How does a small protein hold on to a site that offers both the exposed edge of a β-strand and a spread of greasy side chains? The strand edge has backbone groups available for hydrogen bonding, while the nonpolar surface calls for a match in shape, and one chain has to serve both. The target here is SecB, a bacterial protein-export chaperone, and the binder is an 81-residue minibinder. All structures and binding changes described below are a computational model's predictions, not experimental observations.

Target sequence: MSDDPKPPSNGGASPQLTLHRIYLKDASFETPAGPQGFTGDTAPEINMQLGTGVQTLDENTYEVILSVTVTATAETKTVFLVEIQQAGLFDIRGFAEAEMGTLLGSYCPNVLYAFAREAVADLVAKGGFPQLLLAPVNFDALYAQHLQQQTHGQGTPAPTAH

Starting binder: QRRRDRRRRAWEILQRAAAIAKAALDEALAQADDDDDDDDDDDGWFNFSINVHPRWDDDGSVTFIVIIKIDGKRFTFIIRQ

Here is the predicted structure of the unmutated complex.
Amino acid sequence: MSDDPKPPSNGGASPQLTLHRIYLKDASFETPAGPQGFTGDTAPEINMQLGTGVQTLDENTYEVILSVTVTATAETKTVFLVEIQQAGLFDIRGFAEAEMGTLLGSYCPNVLYAFAREAVADLVAKGGFPQLLLAPVNFDALYAQHLQQQTHGQGTPAPTAH
Amino acid sequence: QRRRDRRRRAWEILQRAAAIAKAALDEALAQADDDDDDDDDDDGWFNFSINVHPRWDDDGSVTFIVIIKIDGKRFTFIIRQ
């Protein structure tokens, strides 16, 4: 329902973002030696990888995918590996073109992240390990950093170092 | 002296890895704010990874070596606990 007051702009359509479906596109968990195979002689190394992807399915329909991989390694052996792809179908319309990058690169992934955190925690716990709850992620800052890294040659100012 | 409990502490460190990774990520992002701010054609595609390498020190404390990569840009932090 779009009864809310809308900003005083090109009032033909209020901006709308709707999550139509949410689903785990891929989910796997492996613990090659089981939890009892971890000797504890070295503390486990933790690798966490997160990636986002967007596919335009229709003029206003996007599949946003948040991929999360967590690997725990000890003494060069995998203690556990969890991989998920948390996906959502978003209908996004009525936003300015300049706003779309932030919606798809920050807002939508942040919506999906809550579900991805739960999936990781659940799978790790089902593997017989202490539950691993991923910390919140500042997707706005990550997206802003992503934009900076993609281009910086346009009139790069001279350093003002002292 | 309490090093015989290393396995239990290793699991505690696993549970805290996200918090340590977040602290390091926040620091990496703060350092990156010195760079130029520009757009390009890629929308919404990015990757980052966080490697947390705990190491037991002789006195029973833990040092974390944290390697963060954001779209290939690498940051390394040493966090002592």

At the start, the binder's helix runs past the target's Phe38, Ile46 and Ala141. The binder's first strand pairs with the target's edge strand, with Phe48, Ile50 and Val52 hydrogen bonding to the backbone of SecB's Leu50, Met48 and Ile46, respectively. Every swap is in the binder, and each variant is made from the best design so far and compared with it.

Predicted affinity for F46P is greatly improved. Binder position 46 lies in the loop leading into the first strand, where phenylalanine touches the target's Thr52, Phe139, Leu142, Tyr143 and His146. Proline gives up the nonpolar contacts with Thr52 and Phe139 but keeps the others, along with the backbone hydrogen bonds to Thr52. The binder's Leu25 also reaches SecB's Val137. Proline's ring restricts the backbone, so it may hold the loop in a shape suited to strand pairing. F46P is carried forward.

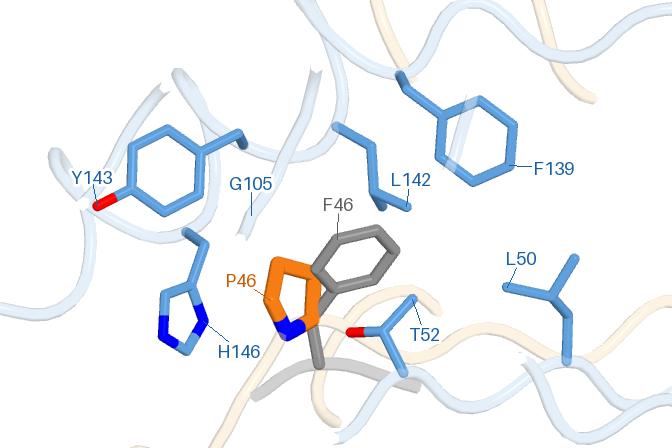
F46P near the target's Thr52, Leu142, Tyr143 and His146, with the old side chain gray, the new one orange and target residues blue. Only one of the repeated predictions is pictured each time, with dashes for its possible hydrogen bonds; the text follows the consensus of the predictions, so the two can differ.

The variant with K22Q, P46F, D57G and D71G is predicted to be a much weaker binder than the best design so far. Gln22 keeps the lysine's contacts, and binder position 57 has no lasting contact either way. Gly71, however, loses the aspartate's hydrogen bond to the target's His146, and Phe46 undoes the previous gain. That reversal probably matters, though the swaps cannot be separated here.

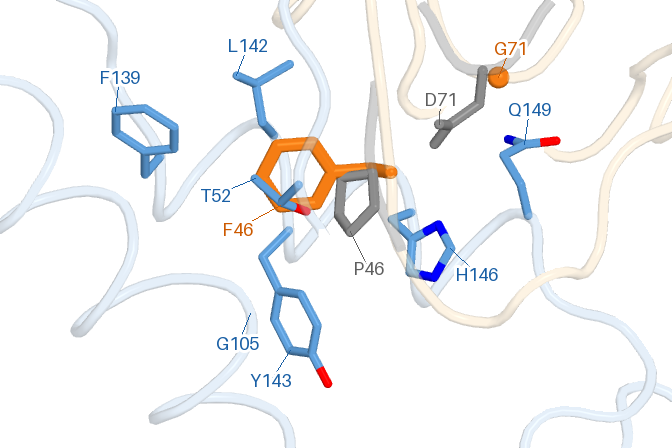
P46F and D71G beside the target's Thr52, Phe139 and His146.

Together, L25H, D33N, I50E and H53N greatly weaken predicted binding. The model cannot place this variant reliably, so there are no new contacts to read. Before the swaps, the binder's Leu25 touches SecB's Val137 and its Ile50 pairs with SecB's Met48. Polar replacements in these greasy surroundings are plausible causes.

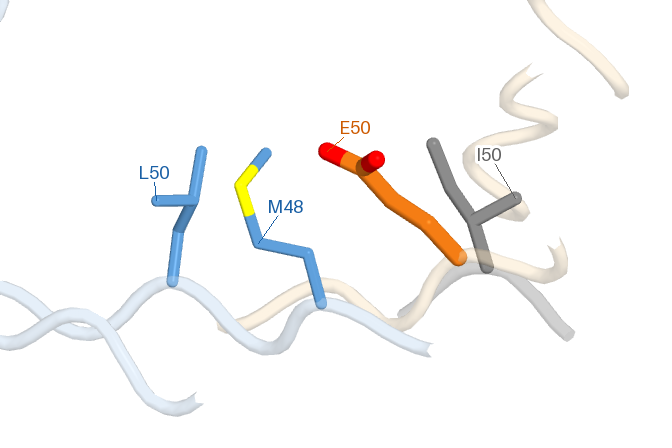
I50E next to the target's Met48 and Leu50.

Predicted affinity for D38E is essentially unaltered. Neither acid makes a lasting target contact from this binder loop, so the extra methylene has little to act on. Asp38 stays.

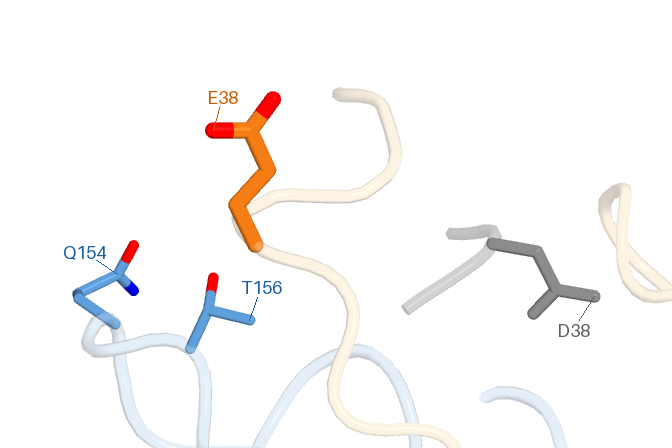
D38E with the target's Gln154 and Thr156, the old binder overlaid on the new pose.

The variant carrying R6K, F48W, I50P and D71Q is predicted to bind far more weakly, and it has no dependable docked structure. The swaps affect the binder's Arg6 salt bridge to target Asp41, its Asp71 hydrogen bond to target His146, and two of its strand-pairing residues. Proline lacks a backbone NH, so at position 50 it could interrupt pairing, while tryptophan may crowd the space that Phe48 fills. Neither idea is tested alone.

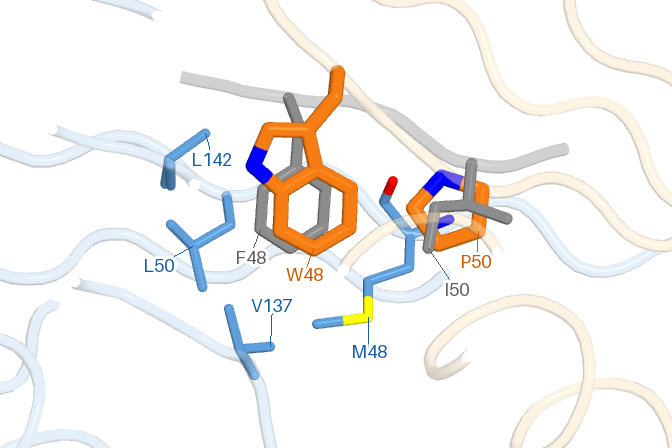
F48W and I50P by the target's Met48, Leu50, Val137 and Leu142, the variant overlaid on the earlier design's pose.

L14F leaves predicted binding about where it was. From the binder's helix, leucine touches the target's Pro44 and Ile46, whereas phenylalanine touches Ile46 and Phe80. One nonpolar contact seems simply to replace another, and Leu14 is retained.

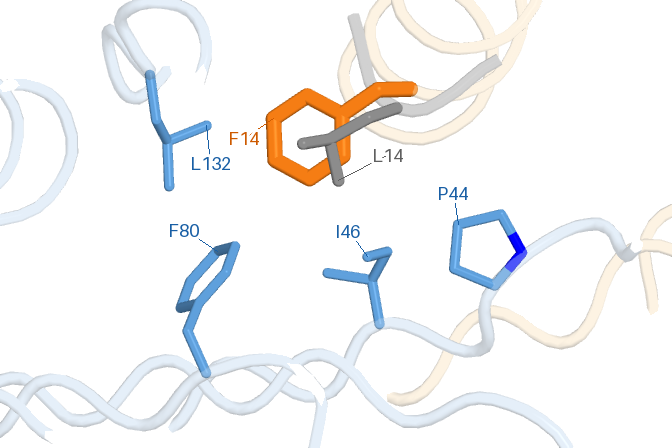
L14F among the target's Pro44, Ile46 and Phe80.

Predicted affinity for A10I is about the same. Both side chains rest against the target's Phe38, which the binder's Leu14 now reaches too. The helix apparently has room for more bulk here but gains little from it, and Ala10 stays.

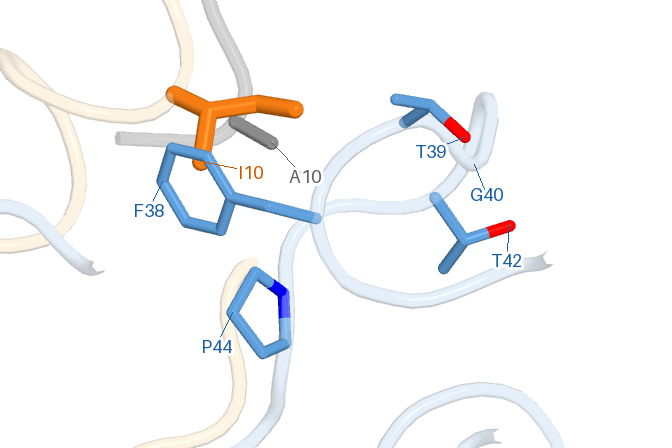
A10I beside the target's Phe38 and Thr39.

The L29V variant is predicted to be a weaker binder than the best design so far. Valine still meets the target's Ala141 and Leu142, but the binder's Leu25, one helical turn away, loses SecB's Val137. The shorter side chain may fill this junction less well, even with its own partners unchanged.

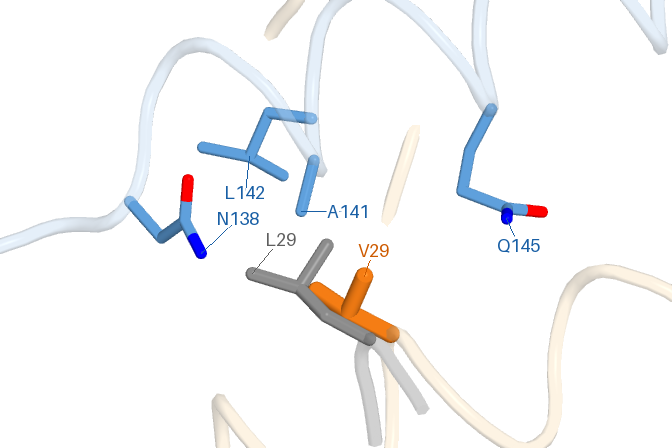
L29V facing the target's Ala141 and Leu142.

Combining L14F, Q15S, L25Y and P46N sharply weakens predicted binding and leaves the placement of the binder uncertain. L14F is tolerated alone, so suspicion falls on the others. They replace the binder's Gln15, which hydrogen bonds to the backbone of SecB's Gln131, enlarge the side chain facing SecB's Val137, and remove the loop proline.

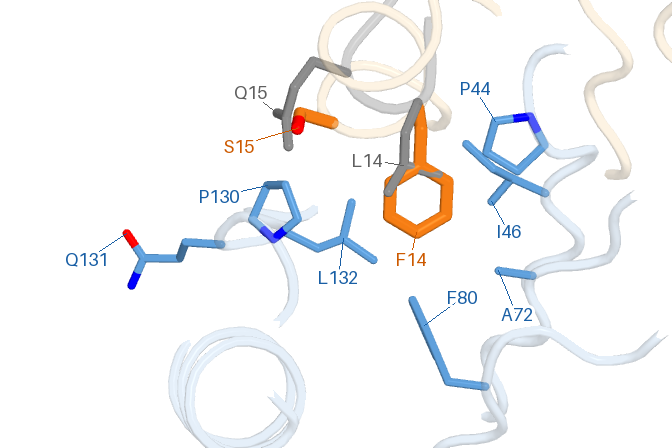
L14F and Q15S near the target's Ile46, Phe80 and Gln131.

Predicted affinity for A18V is improved. Alanine, on the binder's helix, only grazes the target's Leu132, Leu133 and Ala135, while valine sits against Met48 and Leu132. The binder's Val52 also gains nonpolar contact with SecB's Ile46. Filling this hydrophobic gap appears to outweigh the loss of the binder's Gln15 hydrogen bond and of its Leu14 contact with SecB's Pro44. A18V is carried forward.

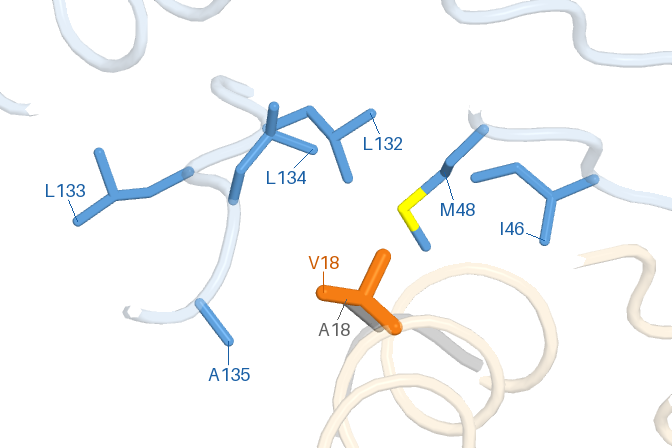
A18V between the target's Met48 and Leu132.

The V18W variant is predicted to bind much more weakly than the best design so far. Tryptophan keeps the target's Met48 and Leu132 and adds Ile46, Val70 and Leu134, but the binder's Val52 loses its nonpolar contact with Ile46. The indole is probably too big for the gap and disturbs the neighboring strand. Touching more of the target need not mean fitting it better.

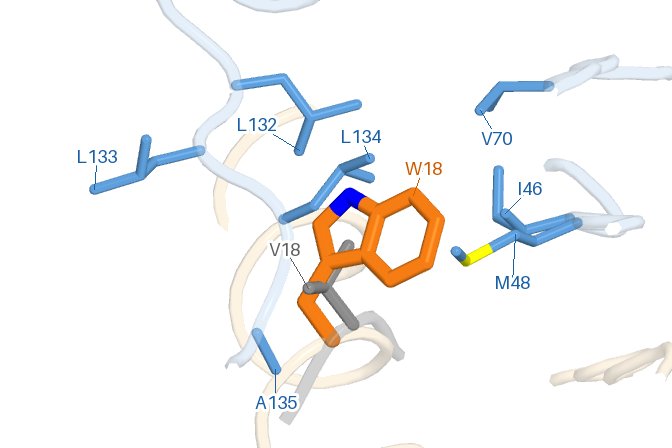
V18W among the target's Ile46, Met48, Val70, Leu132 and Leu134.

With W45Y, predicted binding is preserved. In the binder's loop, tyrosine covers the target's Thr52, Val54, Leu104 and Gly105 as tryptophan does, missing only Gly53. Either aromatic ring seems adequate, and Trp45 stays.

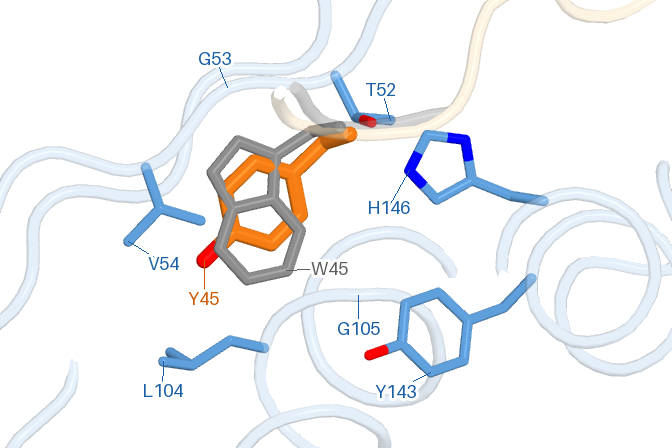
W45Y against the target's Thr52, Val54, Leu104 and Gly105.

Predicted affinity for R7S, L29V, D33H and D71N together is severely compromised. The binder's Ser7 only brushes the target's Phe38, His33 gains a backbone hydrogen bond to target Gln148, and Asn71 hydrogen bonds to target Gln145 instead of His146. Val29 keeps its partners but has already proved unfavorable alone. These modest contact changes do not explain so large a drop.

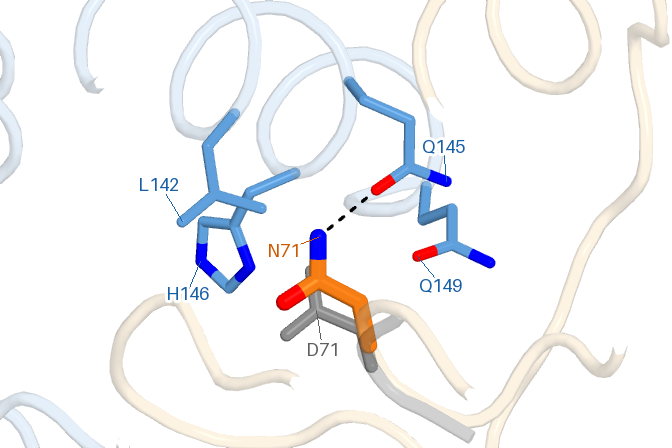
D71N beside the target's Gln145 and His146.

The variant with K22F, L29I, D38E and H53K is predicted to be a stronger binder than the best design so far. On the binder's helix, Lys22 touches just the target's Ala135, whereas Phe22 also reaches Met48, Leu134 and Val137. Ile29 keeps the leucine's partners, Glu38 stays clear of the target, and Lys53 lies against SecB's Glu45 without the histidine's hydrogen bond. An aromatic ring covering nonpolar surface is an attractive explanation, but no variant isolates it. All four swaps are carried forward.

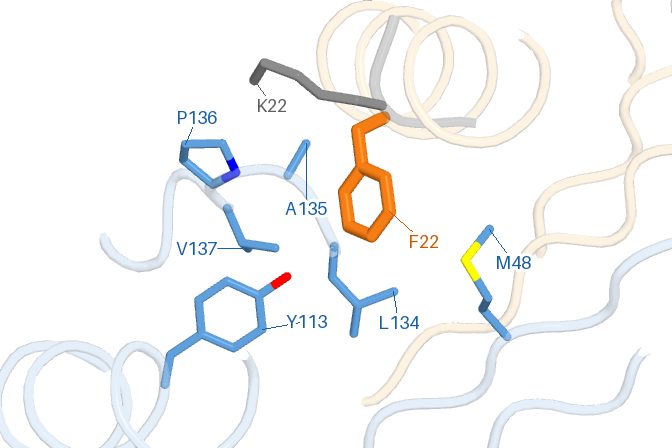
K22F by the target's Met48, Leu134, Ala135 and Val137.

On this new background, W45Y again preserves predicted binding. Tyrosine misses the target's Gly53 and Tyr143, and the binder's Pro46 loses its backbone hydrogen bonds to SecB's Thr52. The contacts do not explain why these losses cost so little. Trp45 is kept.

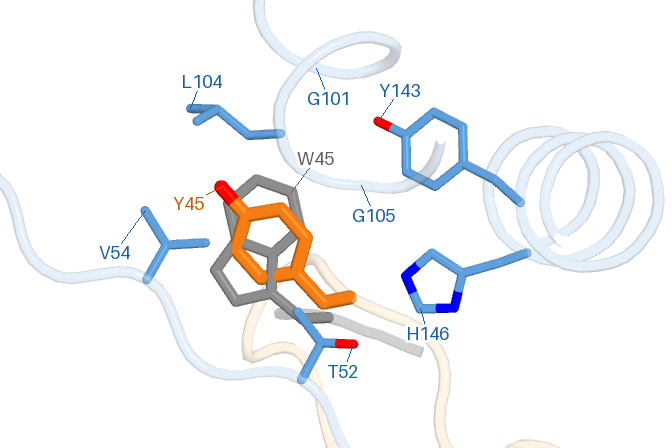
W45Y near the target's Thr52, Val54, Leu104 and Tyr143.

Predicted affinity for D39G is effectively unaltered. This binder loop position has no persistent target contact with either residue, which fits the lack of effect. Asp39 remains.

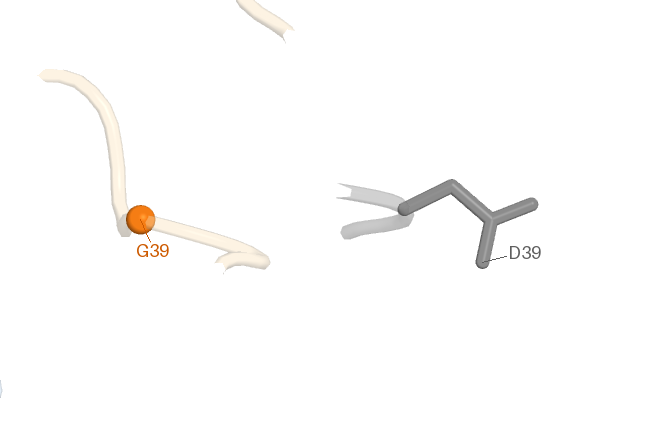
D39G, with the old binder overlaid on the new pose and no target residue near enough to draw.

The variant with R3N, R7L, L25I and P54A is predicted to be a far weaker binder. Its Asn3 and Ile25 lose faint contacts, and Leu7 keeps the target's Phe38 but cannot make arginine's hydrogen bond to Gln36. Ala54 trades proline's nonpolar contacts with target Ala43 and Pro44 for a backbone hydrogen bond to Pro44. The binder's Arg6 salt bridge to SecB's Asp41 also disappears. The grip on this target loop seems to loosen, though no single swap can be blamed.

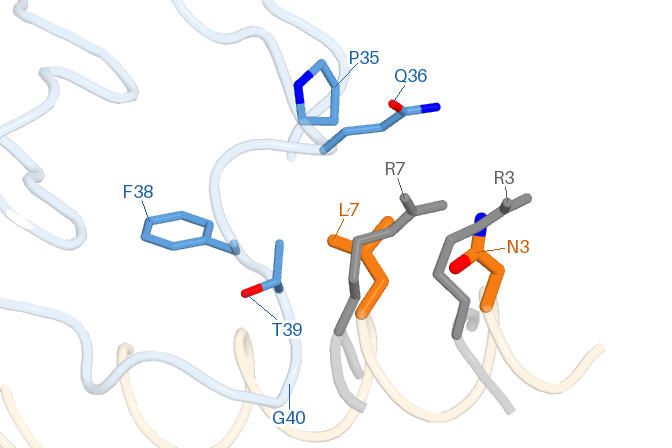
R7L and R3N near the target's Gln36, Phe38 and Thr39.

A32L preserves predicted binding. In the loop after the binder's helix, leucine touches the target's Gln145 as alanine does, but the backbone hydrogen bond to it is lost. A polar partner probably offers little reward for extra hydrocarbon, and Ala32 stays.

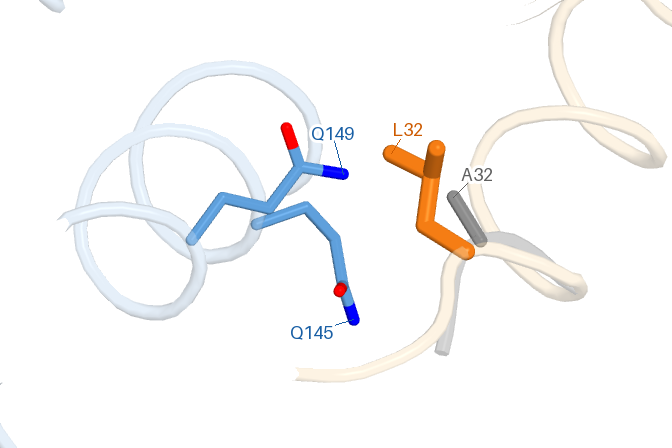
A32L next to the target's Gln145 and Gln149.

The best design overall carries A18V, K22F, L29I, D38E, F46P and H53K. It is predicted to bind far more strongly than the starting design, and its interface is modelled with confidence.

Final binder: QRRRDRRRRAWEILQRAVAIAFAALDEAIAQADDDDDEDDDDDGWPNFSINVKPRWDDDGSVTFIVIIKIDGKRFTFIIRQ

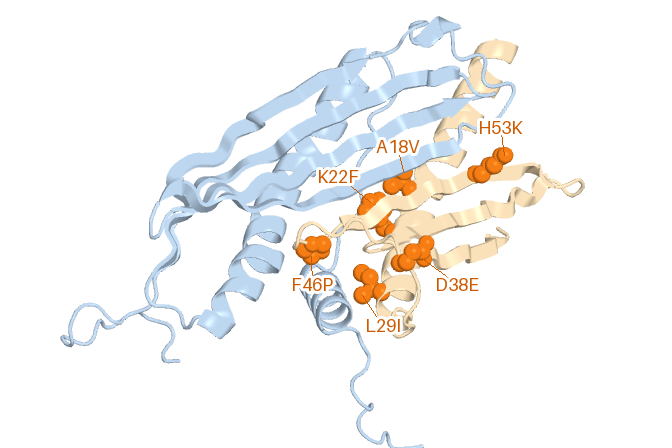
The final complex, with the target pale blue, the binder pale orange and side chains that differ from the start as orange spheres.

What, then, does SecB want from a binder? The predictions favor a strand that pairs with the target's edge through binder positions 48, 50 and 52, keeping nonpolar side chains there. They favor proline at position 46, just ahead of that strand, and accept either tryptophan or tyrosine at 45.

Along the binder's helix, the predictions favor hydrophobic side chains sized to their spaces. Position 18 does better with valine than with alanine or tryptophan, and position 29 suits leucine and appears to accept isoleucine, but loses with valine. Phenylalanine at 22, over the target's Met48, Leu134 and Val137, is promising, although its support comes from a combined variant. Extra bulk at binder positions 10, 14 and 32 brings no predicted gain, and neither do the loop swaps tried at 38 and 39.

The predictions argue against overfilling position 18 or shortening position 29. With less certainty, since these swaps come only in groups, they also argue against charge or proline at position 50, and against giving up the binder's Arg6, Arg7 and Asp71, whose polar links to the target's Asp41, Gln36 and His146 flank the hydrophobic center.